Mutating a minibinder against a crossover junction endodeoxyribonuclease

Target sequence: MKTLQLVSPLPPSVNNYLNYKVSSNGRRKFVQAYPSEETKIYKSFFTDYVKDQMNEQEWEQPEKGKLVFVKIKFFLDRKRKDPNNFLKVPFDVFTEAGVYLDDDVALPVAERAYIDSQNPRLEFEIYEASNIGVFDGPKDLEDFKDKNCALCKKKPDHCTIFKRIIDNRVVQEFNLSNKECLARR

Starting binder sequence: MSKRERKIEAAEAILKAFERQLNYLMKQGFFSSDSKKNERIIARLEKILEKHQKLLEKLKKKQ

Here is the predicted structure of the unmutated complex.
Amino acid sequence: MKTLQLVSPLPPSVNNYLNYKVSSNGRRKFVQAYPSEETKIYKSFFTDYVKDQMNEQEWEQPEKGKLVFVKIKFFLDRKRKDPNNFLKVPFDVFTEAGVYLDDDVALPVAERAYIDSQNPRLEFEIYEASNIGVFDGPKDLEDFKDKNCALCKKKPDHCTIFKRIIDNRVVQEFNLSNKECLARR
Amino acid sequence: MSKRERKIEAAEAILKAFERQLNYLMKQGFFSSDSKKNERIIARLEKILEKHQKLLEKLKKKQ
């Protein structure tokens, strides 16, 4: 299984990643957010690093719609920091660098946290999800077909229910808890 | 402290953090067991650091 392993110093927190100004579009005044200098500098460096490591580790951008896990170890500089505040900025970089096409497929997985005052950092392990639609993998799909579709009058190639569940859609005719077809005939 | 001085201070802090992280990775051998491959990776990462240090020097000179 291909993975992308990345290390970053603690990024700017979400509390420090934006500055605000009052702007006008000629009709109304509104508050406009813009990146802080720390955020701009961090993103510039980390994007270059991520692109270098994508090439070195032979990471290829997944196909559109493929889910991607981003597993994170937090090494915080001290106790009582919220680890979640450190995710926004590096995840923006992953999209900008092309780790995946769009951040709507990126699933963060907090593995664990440590305190490391000598080298505060985030460690990332990035990999494609192995699911096939609503199924956990090829075996889960094969078991479903053997148990349900093989005994059914309608073949999977011509089944609207099957087409939807392969497309990762939850439908009433499929029991997600036990992976059973409720419309089998 | 001026806005310009704050920008310079922020850039220095971030680049020092990346430099520290690179030094840590070299000491821990996080790259691979192949020493020649590690040398090439380290050299590329040092070039990335140099690129951004030069950008910082340009920021300092824009007065």
């Amino acid at each position: 299984m291909k993975t992308l392993q990345l290390v970053s110093p603690l990024p700017p927190s979400v509390n420090n990643y934006l500055n605000y100004k009052v702007s006008s579009n000629g009709r109304r005044k509104f508050v406009q957010a813009y990146p802080s200098e720390e955020t701009k500098i961090y993103k510039s460096f980390f994007t270059d690093y991520v692109k270098d490591q994508m090439n070195e580790q032979e990471w290829e951008q997944p196909e559109k719609g493929k889910l991607v896990f981003v597993k994170i170890k937090f090494f915080l500089d001290r106790k009582r920091k919220d680890p979640n505040n450190f995710l926004k900025v590096p995840f923006d970089v992953f999209t900008e660098a092309g780790v995946y096409l769009d951040d709507d497929v990126a699933l963060p997985v907090a593995e664990r946290a440590y305190i490391d005052s000598q080298n505060p950092r985030l460690e990332f392990e990035i990999y494609e999800a192995s699911n096939i639609g609503v199924f956990d993998g090829p075996k889960d799909l094969e078991d479903f077909k053997d148990k349900n579709c093989a005994l059914c009058k309608k073949k999977p190639d011509h089944c609207t229910i099957f087409k939807r569940i392969i497309d990762n859609r939850v439908v009433q005719e499929f029991n997600l808890s036990n992976k059973e077809c409720l419309a089998r005939r | 402290m001026s806005k310009r001085e704050r920008k310079i201070e922020a850039a220095e802090a971030i680049l020092k953090a990346f430099e520290r992280q690179l030094n840590y990775l070299m000491k821990q051998g996080f790259f691979s067991s192949d020493s020649k491959k590690n040398e090439r990776i380290i050299a590329r990462l040092e070039k990335i650091l140099e690129k951004h240090q030069k950008l910082l020097e340009k920021l300092k000179k824009k007065q």

Nothing here was measured: every structure and every effect on binding is a computed prediction.

1. Q: Does predicted binding survive Q21S, in the binder's first helix, intact?

A: No, it weakens. Q21 lies against the target's V7, P9 and R121, whereas serine only grazes S8 and P9. The shorter side chain probably cannot cover this patch. The starting design remains the incumbent, the best so far, on which the next variant is built.

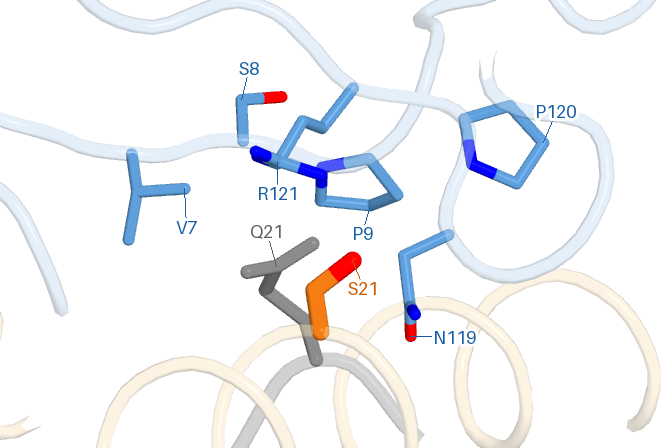
Q21S near the target's V7, S8, P9 and R121, with the old side chain gray, the new one orange and target residues blue. Throughout, dashed lines are the polar contacts of just the one model drawn; a bond that most other predictions lack is treated as absent in the text.

2. Q: Suppose I48V is made in the binder's second helix. Is that an upgrade for predicted binding?

A: No, a large downgrade. I48 rests on the target's F45, D48 and D52. Valine, one carbon smaller, keeps both aspartates but trades F45 for Y49. Elsewhere, the salt bridge to target E56 passes from binder K37 to R40. Losing hydrophobic contact with F45 is a plausible cause. The incumbent stays.

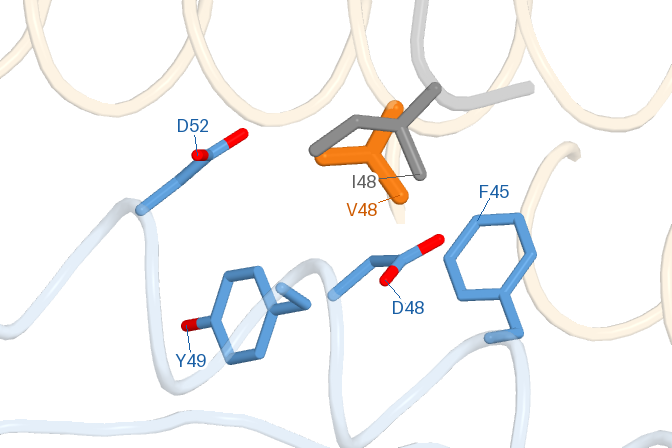
I48V with the target's F45, D48, Y49 and D52.

3. Q: Is the modelled effect of F18N, in the binder's first helix, to increase binding, decrease it or leave it unchanged?

A: To decrease it sharply. F18 sits among the target's P9, Y42, F45 and F46, a hydrophobic, largely aromatic cluster. With asparagine, the binder cannot be placed reliably, so its new contacts are unknown. A small polar amide is presumably a poor substitute for a ring in this setting. The mutation is dropped.

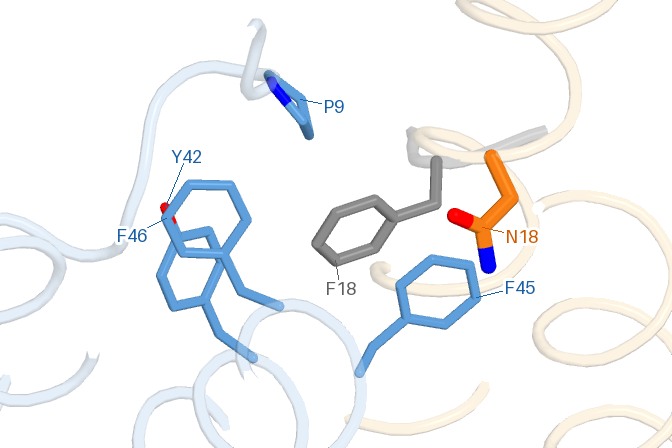
F18N laid onto the earlier design's pose, with the target's P9, Y42, F45 and F46.

4. Q: Is predicted binding lower or higher after Y24F, in the binder's first helix?

A: Higher. Both rings lie against the target's N119 and R121, and binder I14 now also reaches target E38. Tyrosine's hydroxyl makes no steady hydrogen bond to the target, so removing it may spare the cost of stripping away its water, though the contacts alone do not settle this. The Y24F variant becomes the incumbent.

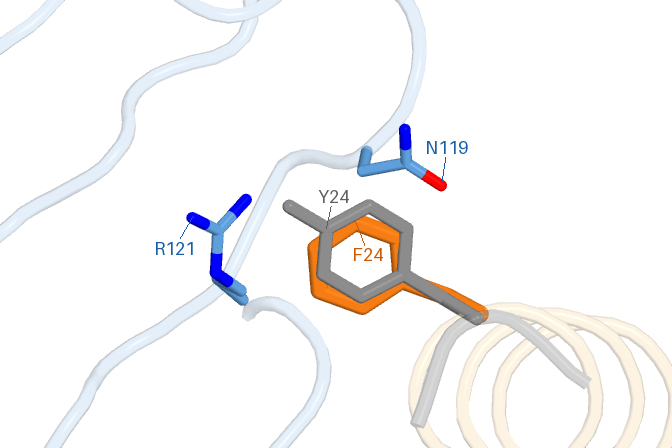
Y24F beside the target's N119 and R121.

5. Q: With A13K in its first helix, is the binder expected to hold the target more firmly?

A: Yes, more firmly. A13 has no lasting contact with the target. Lysine reaches the target's E38, lying along it and forming a salt bridge. The gain likely comes from pairing a long, positive side chain with an acid that alanine could not reach. The incumbent now carries Y24F and A13K.

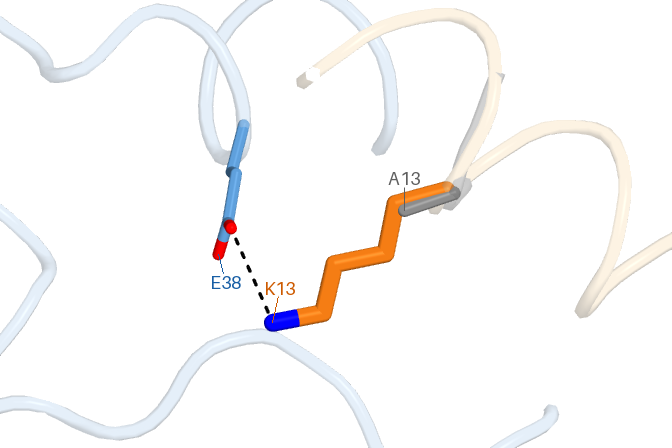
A13K beside the target's E38.

6. Q: Does modelled binding come through I41N, in the binder's second helix, intact?

A: Yes, intact, though no better. Binder I41 leans on the target's E56, while asparagine only brushes Q53 and E56. Binder R44 adds contact with E56, and binder L45 shifts from target Y49 to F45. An isoleucine against a charged side chain seems to contribute little that cannot be replaced. The incumbent keeps I41.

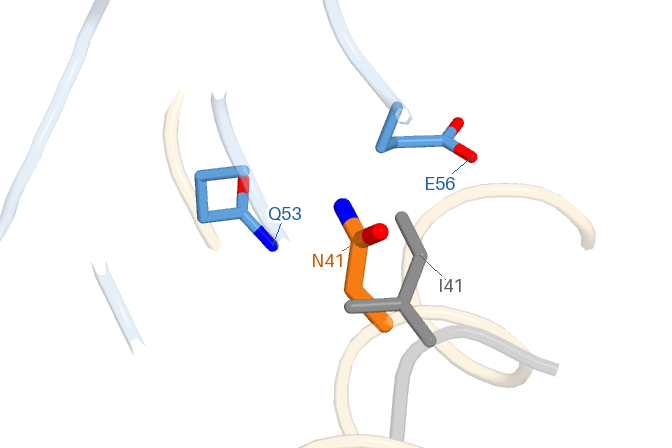
I41N near the target's Q53 and E56.

7. Q: Suppose S32G is swapped into the loop between the binder's helices. Does that upgrade predicted binding?

A: No, it is more of a wash. Neither serine nor glycine keeps in touch with the target, and the loop apparently tolerates glycine's extra flexibility. The incumbent is unchanged.

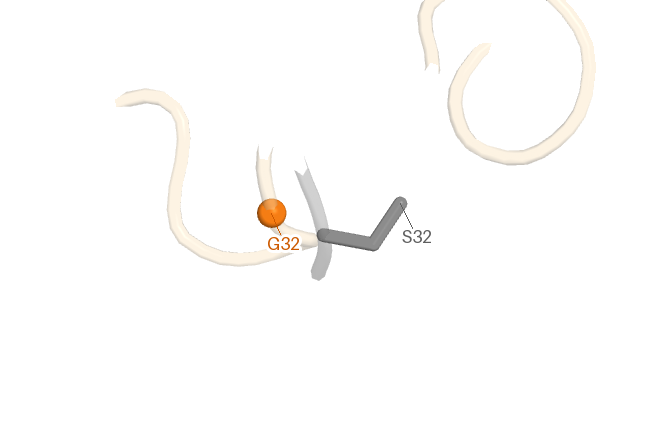
S32G, with no target residue close enough to be drawn.

8. Q: Classify predicted binding after R44T, in the binder's second helix: increased, decreased or unchanged?

A: Greatly decreased. R44 forms salt bridges with the target's D52 and E56. Threonine touches Y49 and D52 and hydrogen-bonds to D52 and Q53, but it is short and uncharged. Binder K37 and I41 also lose hold of E56. New contacts, including binder F31 on target Q5 and V7, evidently do not make up for the lost charge pairing. R44 stays.

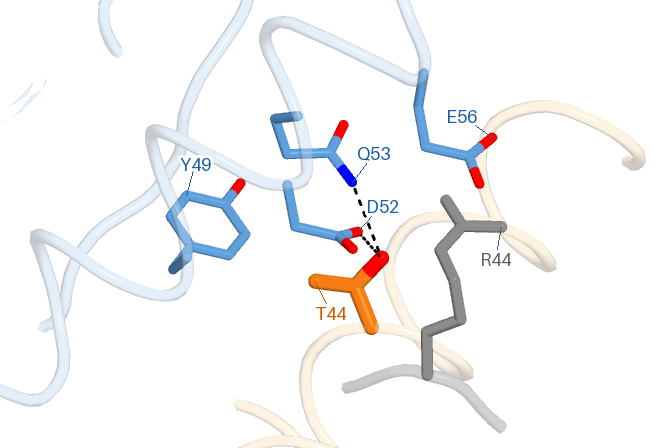
R44T with the target's Y49, D52, Q53 and E56.

9. Q: Is computed affinity lower or higher after A11L, in the binder's first helix?

A: Much lower. Alanine and leucine both touch the target's I41, so the added bulk finds no new partner. Binder I14 gains target F45, and the hydrogen bond from binder H52 moves from target D48 to S44. These shifts suggest that leucine crowds a close fit and nudges the helices out of place. The incumbent stands.

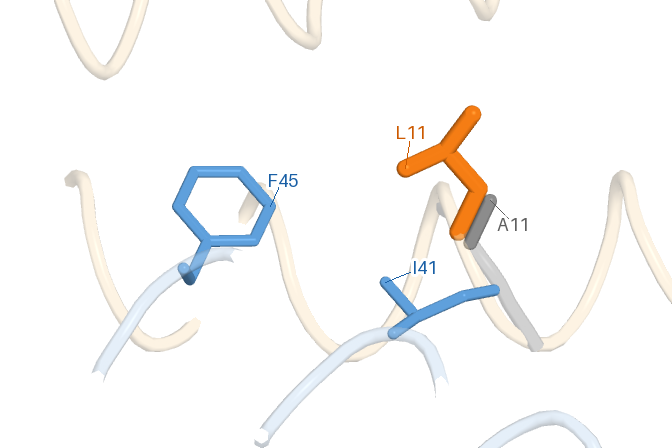
A11L near the target's I41 and F45.

10. Q: Is the binder predicted to grip more firmly with A17P in its first helix?

A: No, far less firmly. Proline touches the target's P9 just as alanine does, but binder K13 no longer lies along target E38. Proline lacks the backbone NH needed for a helical hydrogen bond, so it probably distorts the helix that carries K13 and F18. The variant is set aside.

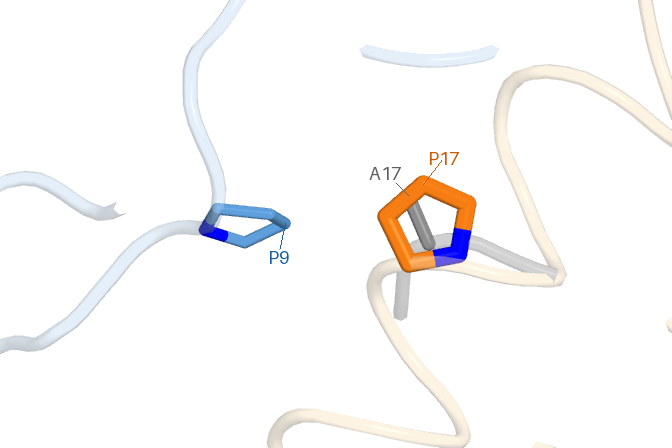
A17P beside the target's P9.

11. Q: Does predicted binding survive H52K, in the binder's second helix, intact?

A: No, it weakens. H52 rests on the target's S44 and F45 and hydrogen-bonds to D48. Lysine keeps F45, hydrogen-bonds to S44 and forms a salt bridge with D48. However, binder K51 loses its own bridge to D48, and binder L15 slips from target F45 to I41. The new charge pair may merely replace an existing one, at the price of histidine's ring. The incumbent keeps H52.

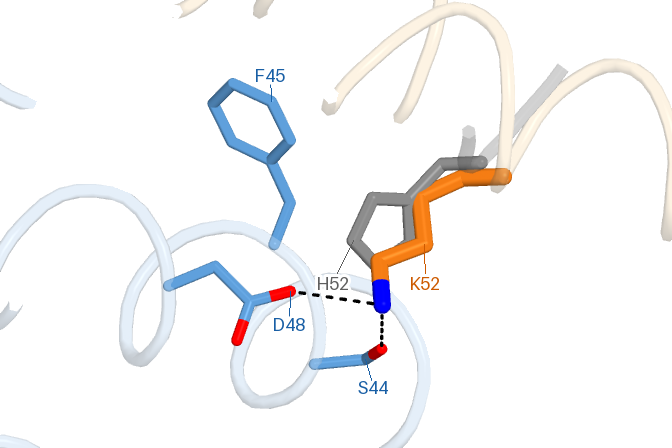
H52K with the target's S44, F45 and D48.

12. Q: Suppose A17M goes into the binder's first helix. Is that an upgrade for modelled binding?

A: No, about a wash. Methionine keeps alanine's contact with the target's P9. Binder R20 gains a hydrogen bond to the backbone of target Q118, while binder A11 loses target I41. There seems to be room here for a longer, helix-friendly residue, which suggests that proline's trouble lies in the backbone. The incumbent keeps A17.

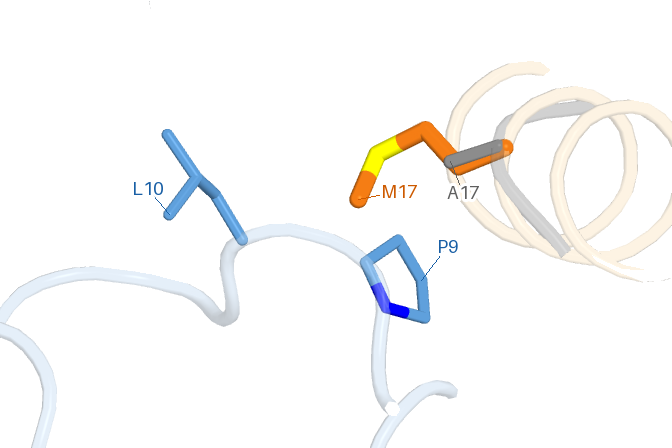
A17M near the target's P9 and L10.

13. Q: Classify the computed effect of K51Y, in the binder's second helix: is binding increased, decreased or unchanged?

A: Decreased, by a wide margin. K51 forms a salt bridge with the target's D48, whereas tyrosine finds no steady partner. Binder F31 picks up target Q53 and binder L45 picks up D52, but these apparently cannot replace a positive charge facing the aspartate. The mutation is not kept.

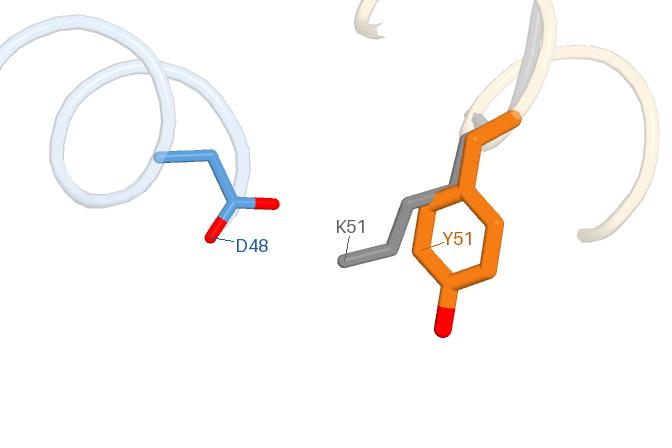
K51Y near the target's D48.

14. Q: Is predicted binding lower or higher after K7F, early in the binder's first helix?

A: Lower. K7 lies against the target's E37, and phenylalanine touches both E37 and I41. Despite that added contact, binder K13 no longer lies along target E38, and binder L15 leaves target F45. The ring may unseat the helix, and it also removes a positive charge near an acidic patch. The incumbent holds.

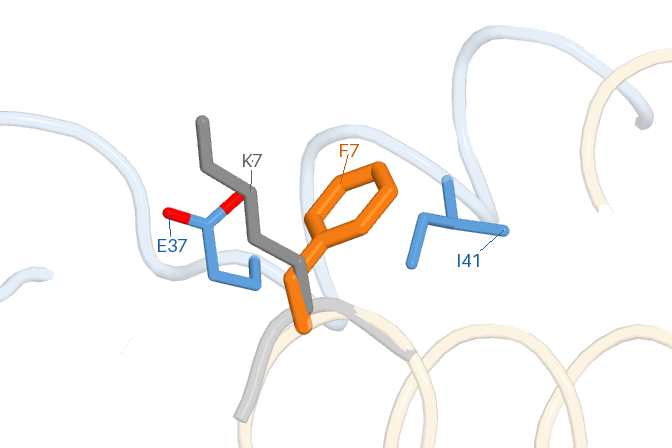
K7F with the target's E37 and I41.

15. Q: With L45N in its second helix, is the binder expected to hold on more firmly?

A: No, less firmly. L45 sits against the ring of the target's Y49, while asparagine only skims Y49, D52 and Q53. Although similar in size, it is polar and less suited to a helix, so it probably covers the aromatic surface poorly. L45 stays.

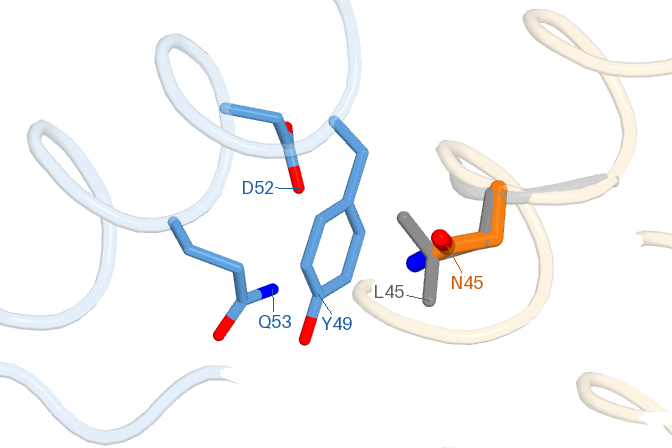
L45N near the target's Y49, D52 and Q53.

16. Q: Does predicted binding survive A11G, in the binder's first helix, intact?

A: Yes, essentially intact. Without alanine's methyl group, contact with the target's I41 becomes faint. Taken with A11L, this suggests that staying small matters more here than touching I41. With no gain, the incumbent keeps A11.

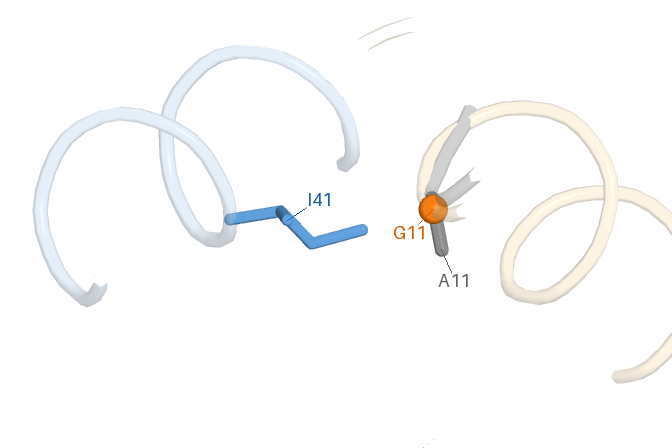
A11G beside the target's I41.

The best design overall carries A13K and Y24F. Its interface is modelled with confidence, and it is predicted to bind far better than the start.

Final binder sequence: MSKRERKIEAAEKILKAFERQLNFLMKQGFFSSDSKKNERIIARLEKILEKHQKLLEKLKKKQ

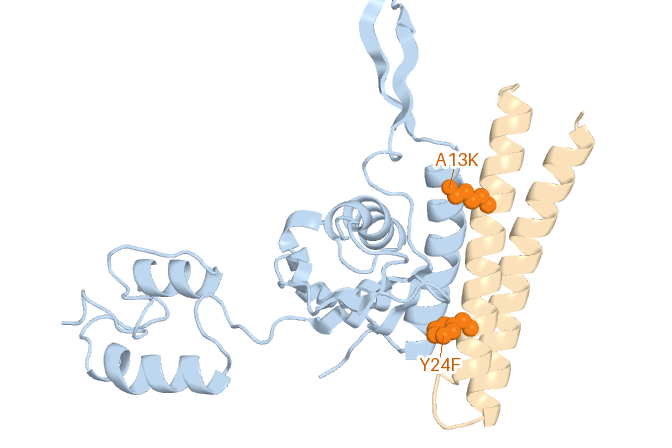
The final complex, with the target pale blue, the binder pale orange and the A13K and Y24F side chains as orange spheres.

For this target, the predictions favor a hydrophobic center bordered by positive charges. At the center, they favor binder F18 against the target's P9, Y42, F45 and F46, binder I48 against F45, and binder L45 against Y49. Binder I14, L15 and L49 also cover this surface, but are untested. Around it, they favor long, basic side chains on the binder: K13 for target E38, R44 for D52 and E56, and K51 for D48. Binder K7 fares better than phenylalanine near target E37, and binder H52 better than lysine near D48. Toward the target's V7, P9, N119 and R121, the predictions prefer glutamine to serine at binder position 21 and phenylalanine to tyrosine at 24.

The changes to avoid, by these predictions, are shrinking the central hydrophobic residues or making them polar, removing the charges that face the target's acids, adding bulk at binder position 11 and placing proline at 17. Binder positions 32 and 41 tolerate the substitutions tried, as do 11 with glycine and 17 with methionine, but none of these brings a predicted gain.